# Reading a minibinder's interface with thioredoxin

A tryptophan sits just ahead of the active-site cysteines of thioredoxin, the target of this 92-residue minibinder. All structures and binding effects described here are predictions, and none has been measured.

Target sequence: MSIPEVIDASFHEEVIKSSRPVLVDFWAPWCGPCRMVAPIVDEIANEYKNKLKVVKVNTDENASTATEYGIRSIPTLMIFVKGEKVDTVIGAVPKSTLASTLGKHINNKTTMKQKQKTES

Starting binder: EKLLIYVAFQSPPVTVEKNGKERTYSFVAFVRVFEDDDGDISYDLDLSLYDKKTKKFKKIKSSKGNTSEDYLDEIEDDTDDAFDEGLDELLQ

Predicted structure:
């Protein structure tokens, strides 16, 4: 699976104006920890495909965006909701950490009390 | 030991002139933070010089340290110190 790239010129349209929450993977081709987290990001993108837009930004090629958001380390995984940065995850982390962080900002209605209807 | 975080810090670019040609580099510090079975936290830091044009890294030095639960602040400080030392050596 291929996560679409976003560049300086398209960041506002693709991330800020997005109607869905956006997970932005700030990365670079030389970055070993970025490669370590990439399969986790791919899994998240597939699992959340209707609820979450996932894009990546190559910091080697997109200095203006990297500077605007204060990126001094990679990978950096930022979550945007309605054009606002709502959370940041630094470095290569387990999938459970990323999923937990996303759950704070993406539709958490699955905790409804529907389990009371099943006989125990 | 378990790996708590693996991250790469990158310095601002530095341009130097060598043999009549400009070369642009940046320093990159690859940092791994570990927790051992006793709960003690340590890290290693591998400093390299990165040439974006050739996509090649040249290893400069490795260092190790002990840290705490607030390790991000400490490794950022140590990384900045490592970048400053590397820059001084590059410009000498």
């Amino acid at each position: 699976m291929s996560i679409p790239e976003v560049i300086d010129a398209s960041f506002h349209e693709e991330v800020i104006k997005s109607s869905r929450p956006v997970l932005v993977d700030f990365w670079a081709p030389w970055c070993g920890p970025c490669r370590m987290v990439a399969p986790i990001v791919d899994e998240i993108a597939n699992e959340y495909k209707n609820k979450l837009k996932v894009v990546k930004v190559n910091t080697d090629e997109n200095a203006s965006t990297a500077t605007e958001y204060g990126i001094r380390s990679i990978p950096t995984l930022m979550i945007f909701v309605k054009g606002e940065k709502v959370d940041t995850v630094i470095g290569a982390v387990p999938k459970s950490t990323l999923a937990s962080t996303l759950g704070k900002h993406i539709n958490n209605k699955t905790t409804m009390k529907q389990k009371q209807k099943t006989e125990s | 030991e378990k790996l708590l975080i693996y991250v790469a810090f990158q310095s601002p670019p530095v341009t130097v002139e060598k043999n009549g040609k400009e070369r642009t580099y940046s320093f990159v510090a690859f940092v791994r933070v570990f927790e051992d079975d006793d709960g003690d936290i340590s890290y290693d830091l591998d400093l390299s010089l990165y040439d974006k044009k050739t996509k090649k890294f040249k290893k400069i030095k490795s260092s190790k340290g002990n840290t705490s639960e607030d390790y991000l602040d400490e490794i950022e400080d140590d990384t900045d110190d490592a970048f400053d030392e590397g820059l001084d050596e590059l410009l000498q």

The binder's first strand forms backbone hydrogen bonds with target R72, I74 and A92. Side chains from several strands gather around target W30, and a helix reaches target R72 and I90.

Target residues are always labelled as such; all others belong to the binder. Each variant is made from the running best, initially the starting design.

## A8→G/F57→A/E76→P/D80→E

Problem: Is the A8→G/F57→A/E76→P/D80→E variant a stronger binder?

Solution: No, it is predicted to be weaker and is dropped. Positions 8 and 57 lose contact with target W30, while target R72 loses its salt bridge to position 80 and its backbone bond to Q10. Proline may also distort the helix, but no swap can be blamed alone.

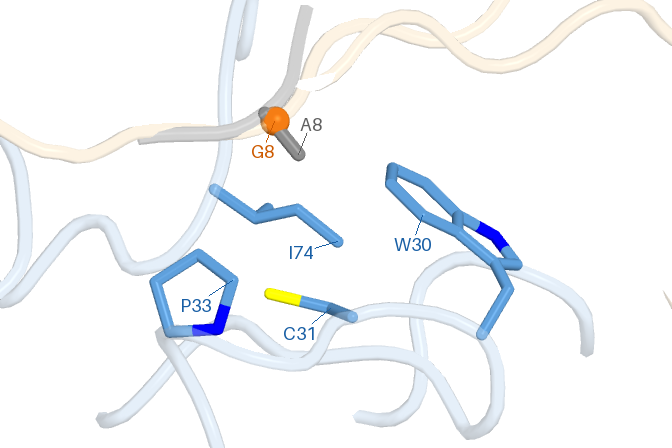
A8→G beside target W30, C31, P33 and I74, with the old side chain gray, the new orange and target residues blue. The close-ups each come from a single predicted structure, whose polar contacts are dashed; the discussion ignores those that don't recur across predictions.

## F57→H

Problem: Would F57→H hurt how this binder sticks to the target?

Solution: No, likely no real effect, and F57 stays. On strand 5, phenylalanine rests against target W30, whereas histidine only grazes it. Close contact here therefore seems dispensable.

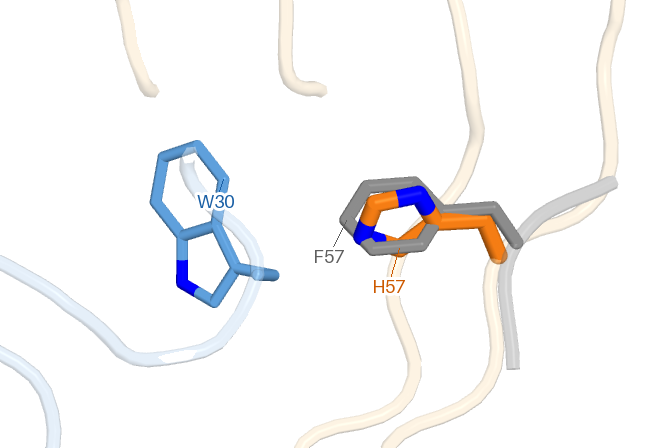
F57→H beside target W30.

## A8→E

Problem: Does the A8→E variant show enhanced affinity over the running best?

Solution: No, predicted affinity is greatly diminished, so A8 stays. Glutamate keeps this first-strand position's contacts with target W30 and I74, reaches target C31 and P33, and hydrogen-bonds to the backbone of target G32. However, F30 loses target P33. Crowding a charge into this largely nonpolar spot probably costs more than the new contacts repay.

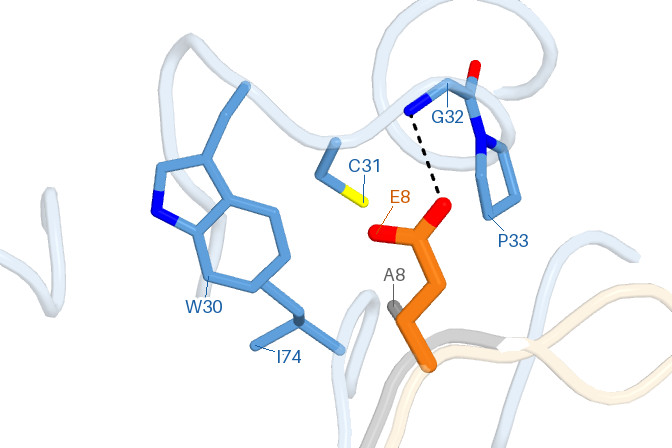
A8→E among target W30, C31, G32, P33 and I74.

## F9→L/F30→Q/F57→M/E76→Q

Problem: Does F9→L/F30→Q/F57→M/E76→Q reduce binding to the target?

Solution: No, predicted binding holds, though the swaps are not kept. L9 still meets target S73, and M57 target W30. Position 30 trades contact with target W30 and P33 for a hydrogen bond to the backbone of target G32, and A8 gains target C31 and P33. These gains may offset losses that include the bonds from Q10 and D80 to target R72.

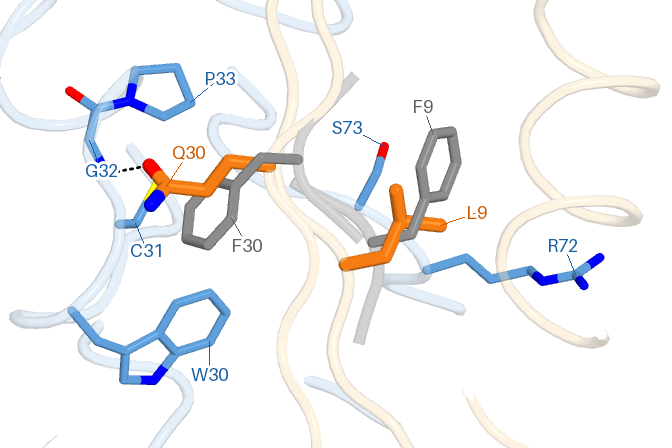
F30→Q and F9→L near target W30, G32, P33 and S73.

## E74→D

Problem: Is the E74→D variant a stronger binder?

Solution: Yes, it is predicted to be stronger and becomes the running best. The swap shortens an acidic side chain on the helix. Neither residue has a lasting contact with the target, so the contacts do not explain the gain.

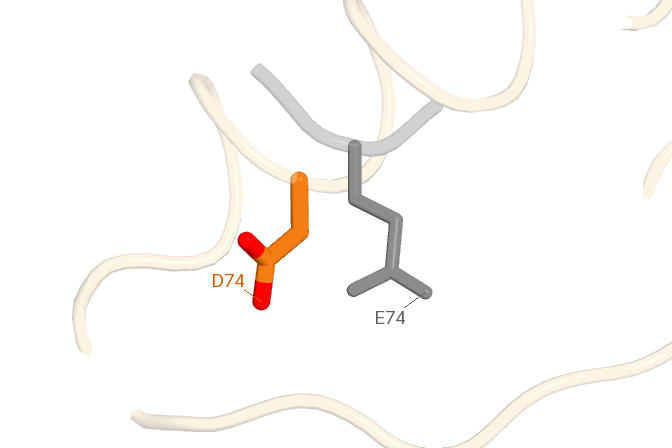
E74→D, with no target residue near enough to draw.

## L4→K/Q10→N/K55→R/L72→F

Problem: Would L4→K/Q10→N/K55→R/L72→F hurt how this binder sticks?

Solution: Yes, it is predicted to hurt badly and is dropped. Beforehand, Q10 engages target W30 and R72, L72 meets target I90, and L4 and K55 only skim the target. The variant cannot be placed reliably on thioredoxin, leaving the cause unresolved.

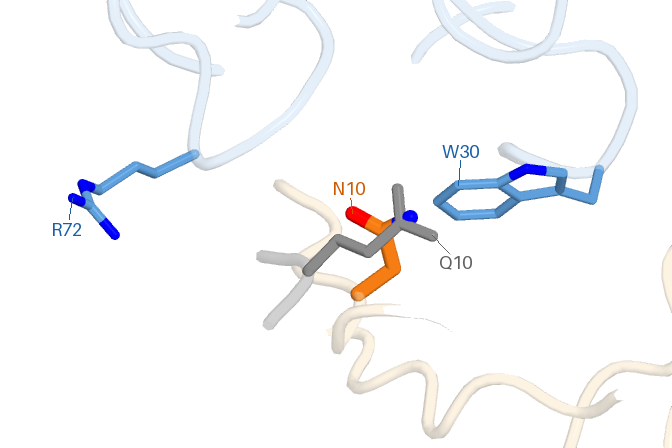
Q10→N with target W30 and R72.

## A8→L

Problem: Does A8→L enhance affinity over the running best?

Solution: No, modelled affinity is diminished, and alanine stays. Leucine retains alanine's contacts and adds target C31 and P33, but F30 loses both target W30 and P33. Since glutamate also disturbs F30, position 8 appears to have little room for a larger side chain, even an uncharged one.

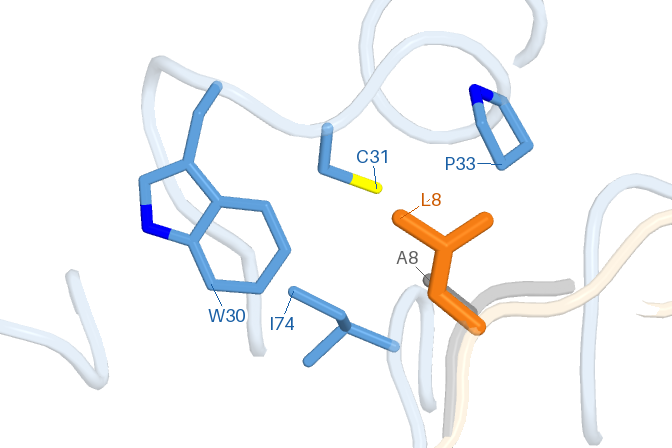
A8→L among target W30, C31, P33 and I74.

## Y6→L

Problem: Does Y6→L reduce binding to the target?

Solution: Yes, it reduces predicted binding and is dropped. Like tyrosine, leucine at this first-strand position touches target P33 and M36 and bonds through its backbone to target A92. Elsewhere, I5 loses target I90 and F30 loses target P33, suggesting that the broad ring helps seat its neighbours.

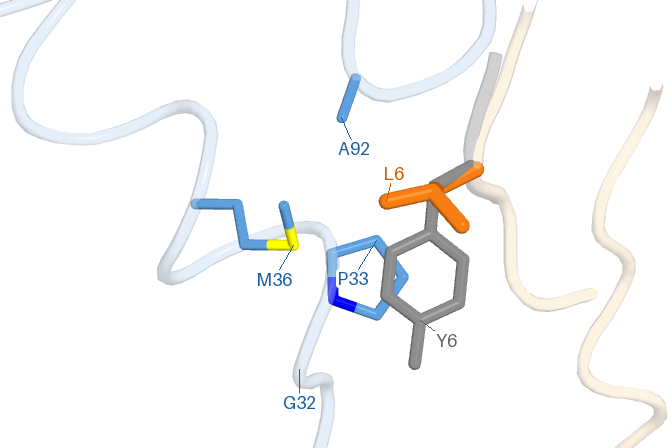
Y6→L near target G32, P33, M36 and A92.

## Q10→I/I41→Y/N66→D/D73→K

Problem: Is the Q10→I/I41→Y/N66→D/D73→K variant a stronger binder?

Solution: Yes, it is computed to be stronger, and all four swaps join the running best. I10 preserves the contact with target W30 and the backbone bond to target R72 while adding nonpolar contact with target I74. L3 also gains target M36. The other swapped positions make no persistent target contact, so I10 is a plausible contributor, but its effect is not isolated.

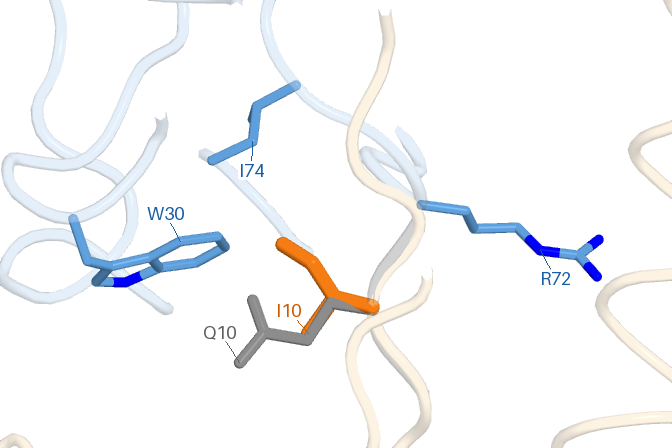
Q10→I beside target W30, R72 and I74.

## Y6→V

Problem: Would Y6→V hurt the binder's hold on the target?

Solution: Yes, it is expected to hurt, so Y6 stays. Valine maintains the contacts with target P33, M36 and A92, but L3 loses target M36. A small branched side chain probably covers this helical patch less fully than a ring.

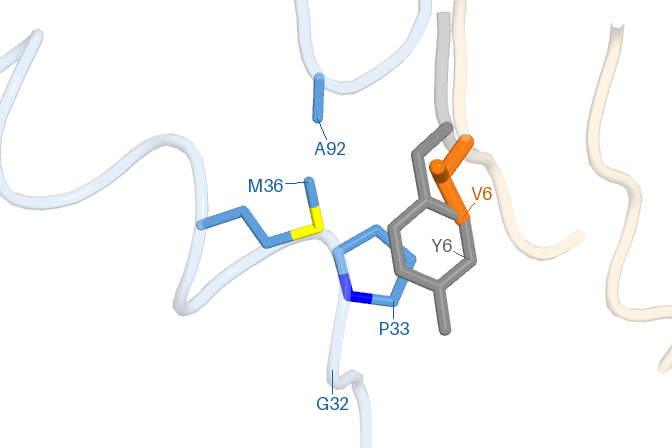
Y6→V near target G32, P33, M36 and A92.

## L72→F

Problem: Does the L72→F variant show enhanced affinity over the running best?

Solution: No, predicted affinity is comparable, and L72 stays. From the helix, phenylalanine settles against target I90, which leucine now only brushes, and Y50 gains contact with target D60. The added contact brings no clear benefit.

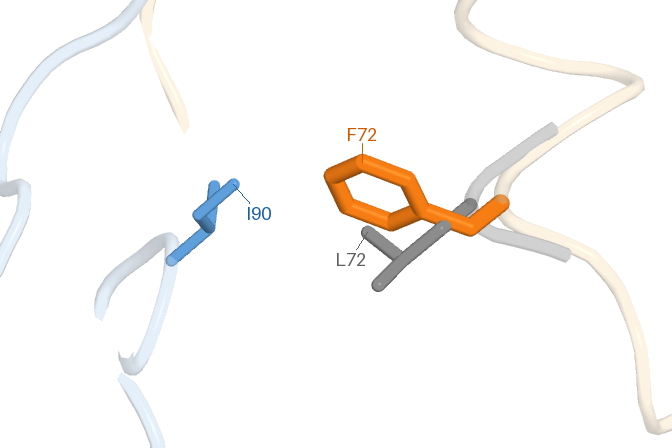
L72→F beside target I90.

## L3→F/I5→V/F57→S/D80→S

Problem: Does L3→F/I5→V/F57→S/D80→S reduce binding?

Solution: Yes, computed binding falls, and the variant is dropped. On the first strand, F3 adds target P94 and V5 adds target V93. However, S57 gives up target W30, S80 cannot form the salt bridge with target R72, and I10 loses target I74. Together, these losses probably outweigh the gains.

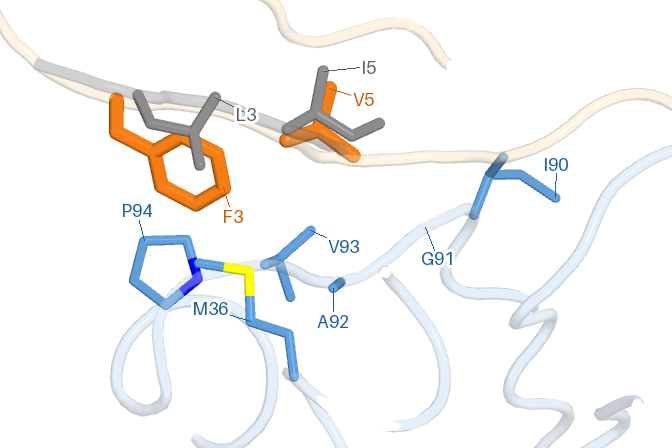
I5→V and L3→F near target M36, G91, V93 and P94.

## Y6→R

Problem: Is the Y6→R variant a stronger binder?

Solution: No, it is predicted to be weaker, and Y6 stays. Arginine keeps tyrosine's partners, and K55 gains a salt bridge with target E61, but L3 loses target M36 and F30 loses target P33. As with leucine and valine, reaching the same residues seems a poor substitute for the ring's shape.

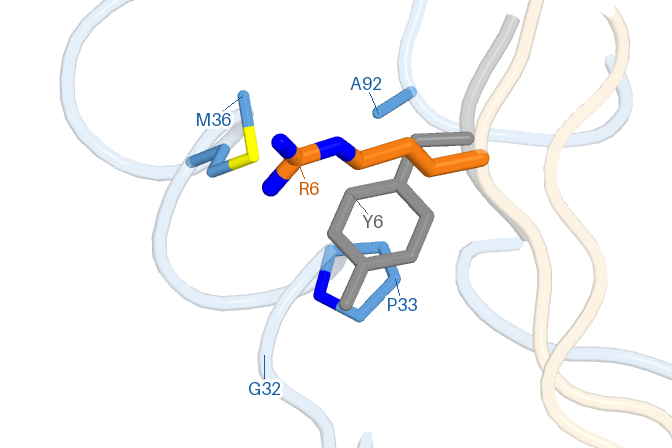
Y6→R near target G32, P33, M36 and A92.

## E17→M

Problem: Would E17→M hurt how this binder sticks to the target?

Solution: No, it is expected to have no real effect, and E17 stays. Neither side chain at this strand 2 position steadily touches the target, which may be why losing the charge matters little.

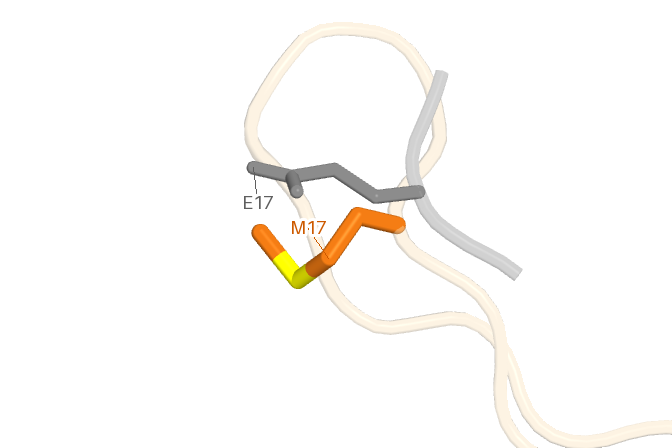
E17→M, with no target residue near enough to draw.

## K2→E

Problem: Does K2→E enhance affinity over the running best?

Solution: No, modelled affinity is comparable, and K2 stays. The swap reverses a charge at the start of the first strand, where neither residue has a regular partner on the target.

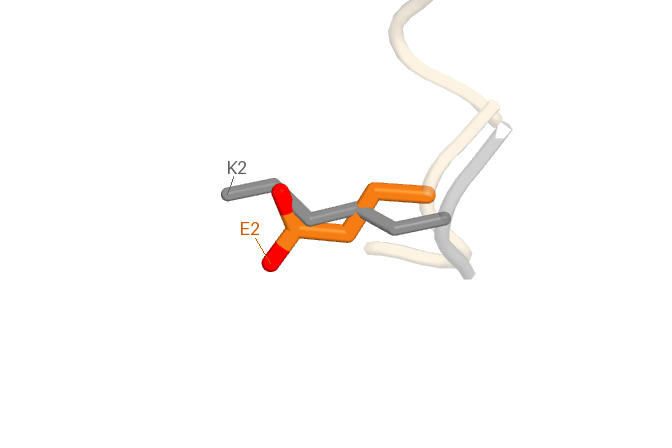
K2→E, with no target residue close enough to show.

## F9→L/I10→V/K52→V/F57→Y

Problem: Does F9→L/I10→V/K52→V/F57→Y reduce binding?

Solution: Yes, predicted binding falls sharply, and the variant is dropped. Position 9 loosens against target S73, position 10 loses target I74, and loop position 52 loses all contact with target D60. Y57 still meets target W30. The losses may compound, although F9→L is tolerated in an earlier combination and no swap is isolated here.

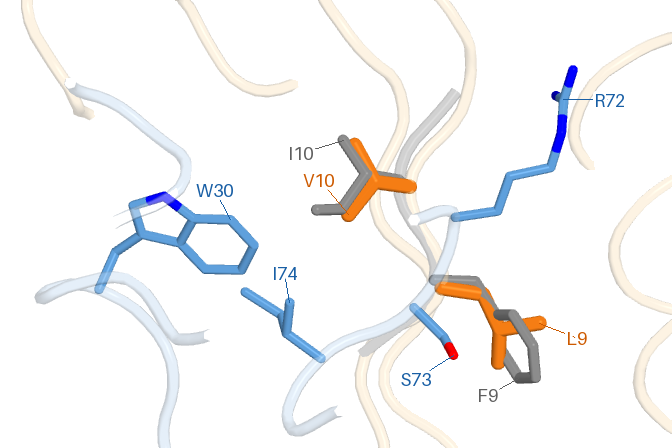
I10→V and F9→L near target W30, R72, S73 and I74.

## S26→E

Problem: Is the S26→E variant a stronger binder?

Solution: No, it is predicted to bind about as well, and S26 stays. This strand 3 position has no lasting target contact in either form. K52 loses its hydrogen bond to the backbone of target D60, suggesting that this bond alone is not essential.

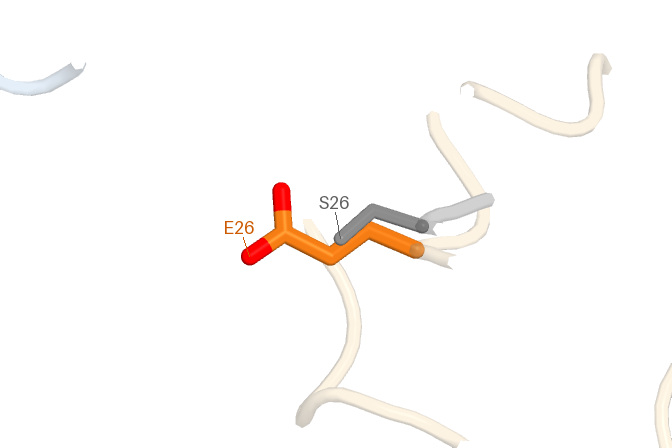
S26→E, with no target residue near enough to draw.

## V28→I

Problem: Would V28→I hurt the binder's hold on the target?

Solution: No real effect is predicted, and V28 stays. Both branched side chains lean on target W30 from strand 3, so the extra carbon appears to fit without adding much.

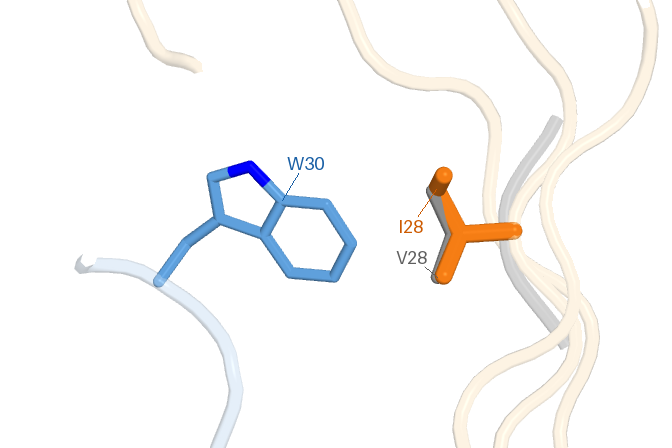
V28→I beside target W30.

## Y6→I/A8→P/F9→Y/F30→Y

Problem: Does the Y6→I/A8→P/F9→Y/F30→Y variant show enhanced affinity?

Solution: No, predicted affinity is greatly diminished, and the variant is dropped. The original residues contact target W30, P33, M36, S73, I74 and A92, but the variant yields no trustworthy bound structure. Proline lacks an amide hydrogen and could disrupt backbone pairing with target I74, though the other swaps may share the blame.

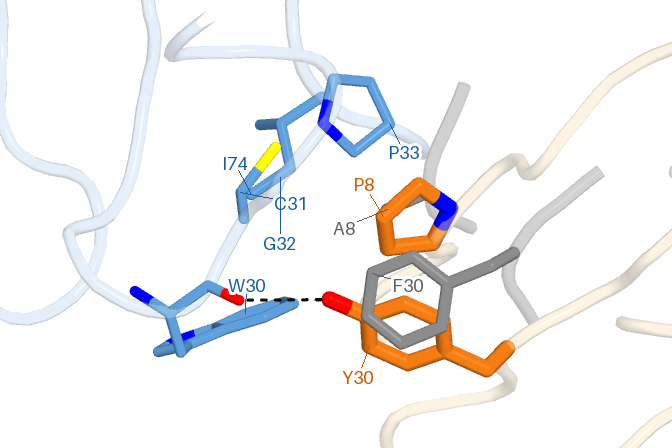
A8→P and F30→Y with target W30, C31, G32, P33 and I74.

## What thioredoxin wants from a binder

The overall best carries Q10→I/I41→Y/N66→D/D73→K/E74→D. It is predicted to bind better than the starting design, with a confidently modelled interface.

Final binder: EKLLIYVAFISPPVTVEKNGKERTYSFVAFVRVFEDDDGDYSYDLDLSLYDKKTKKFKKIKSSKGDTSEDYLKDIEDDTDDAFDEGLDELLQ

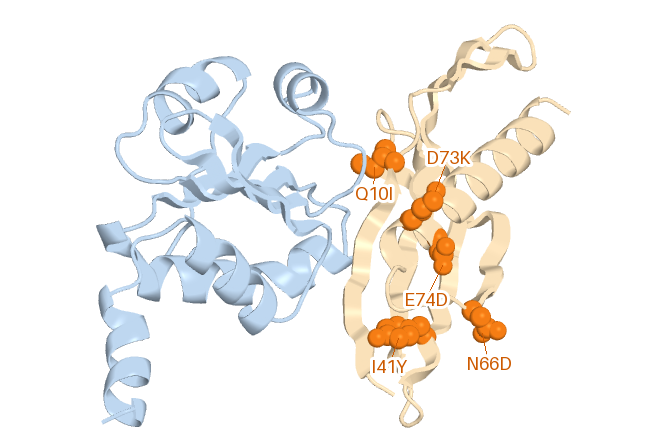
The final complex, with the target pale blue, the binder pale orange and side chains that differ from the start as orange spheres.

The predictions favor a strand whose positions 6, 8 and 10 pair through their backbones with target A92, I74 and R72. Tyrosine suits position 6, over target P33 and M36, and a small alanine suits position 8. Isoleucine at 10 reaches both target W30 and I74, although its support comes only from combined swaps.

Around that strand, the favored design surrounds target W30 with the nonpolar or aromatic V28, F30, Y50 and F57, with some latitude at 28 and 57. F9 covers target S73, K52 meets target D60, and D80 pairs with target R72, though the polar bonds from K52 and D80 can each be lost without a clear predicted penalty. Aspartate is favored at binder position 74 for reasons the contacts do not reveal.

The predictions argue against bulk or negative charge at position 8, against replacing the ring at 6 with leucine, valine or arginine, and against shedding several supporting contacts at once.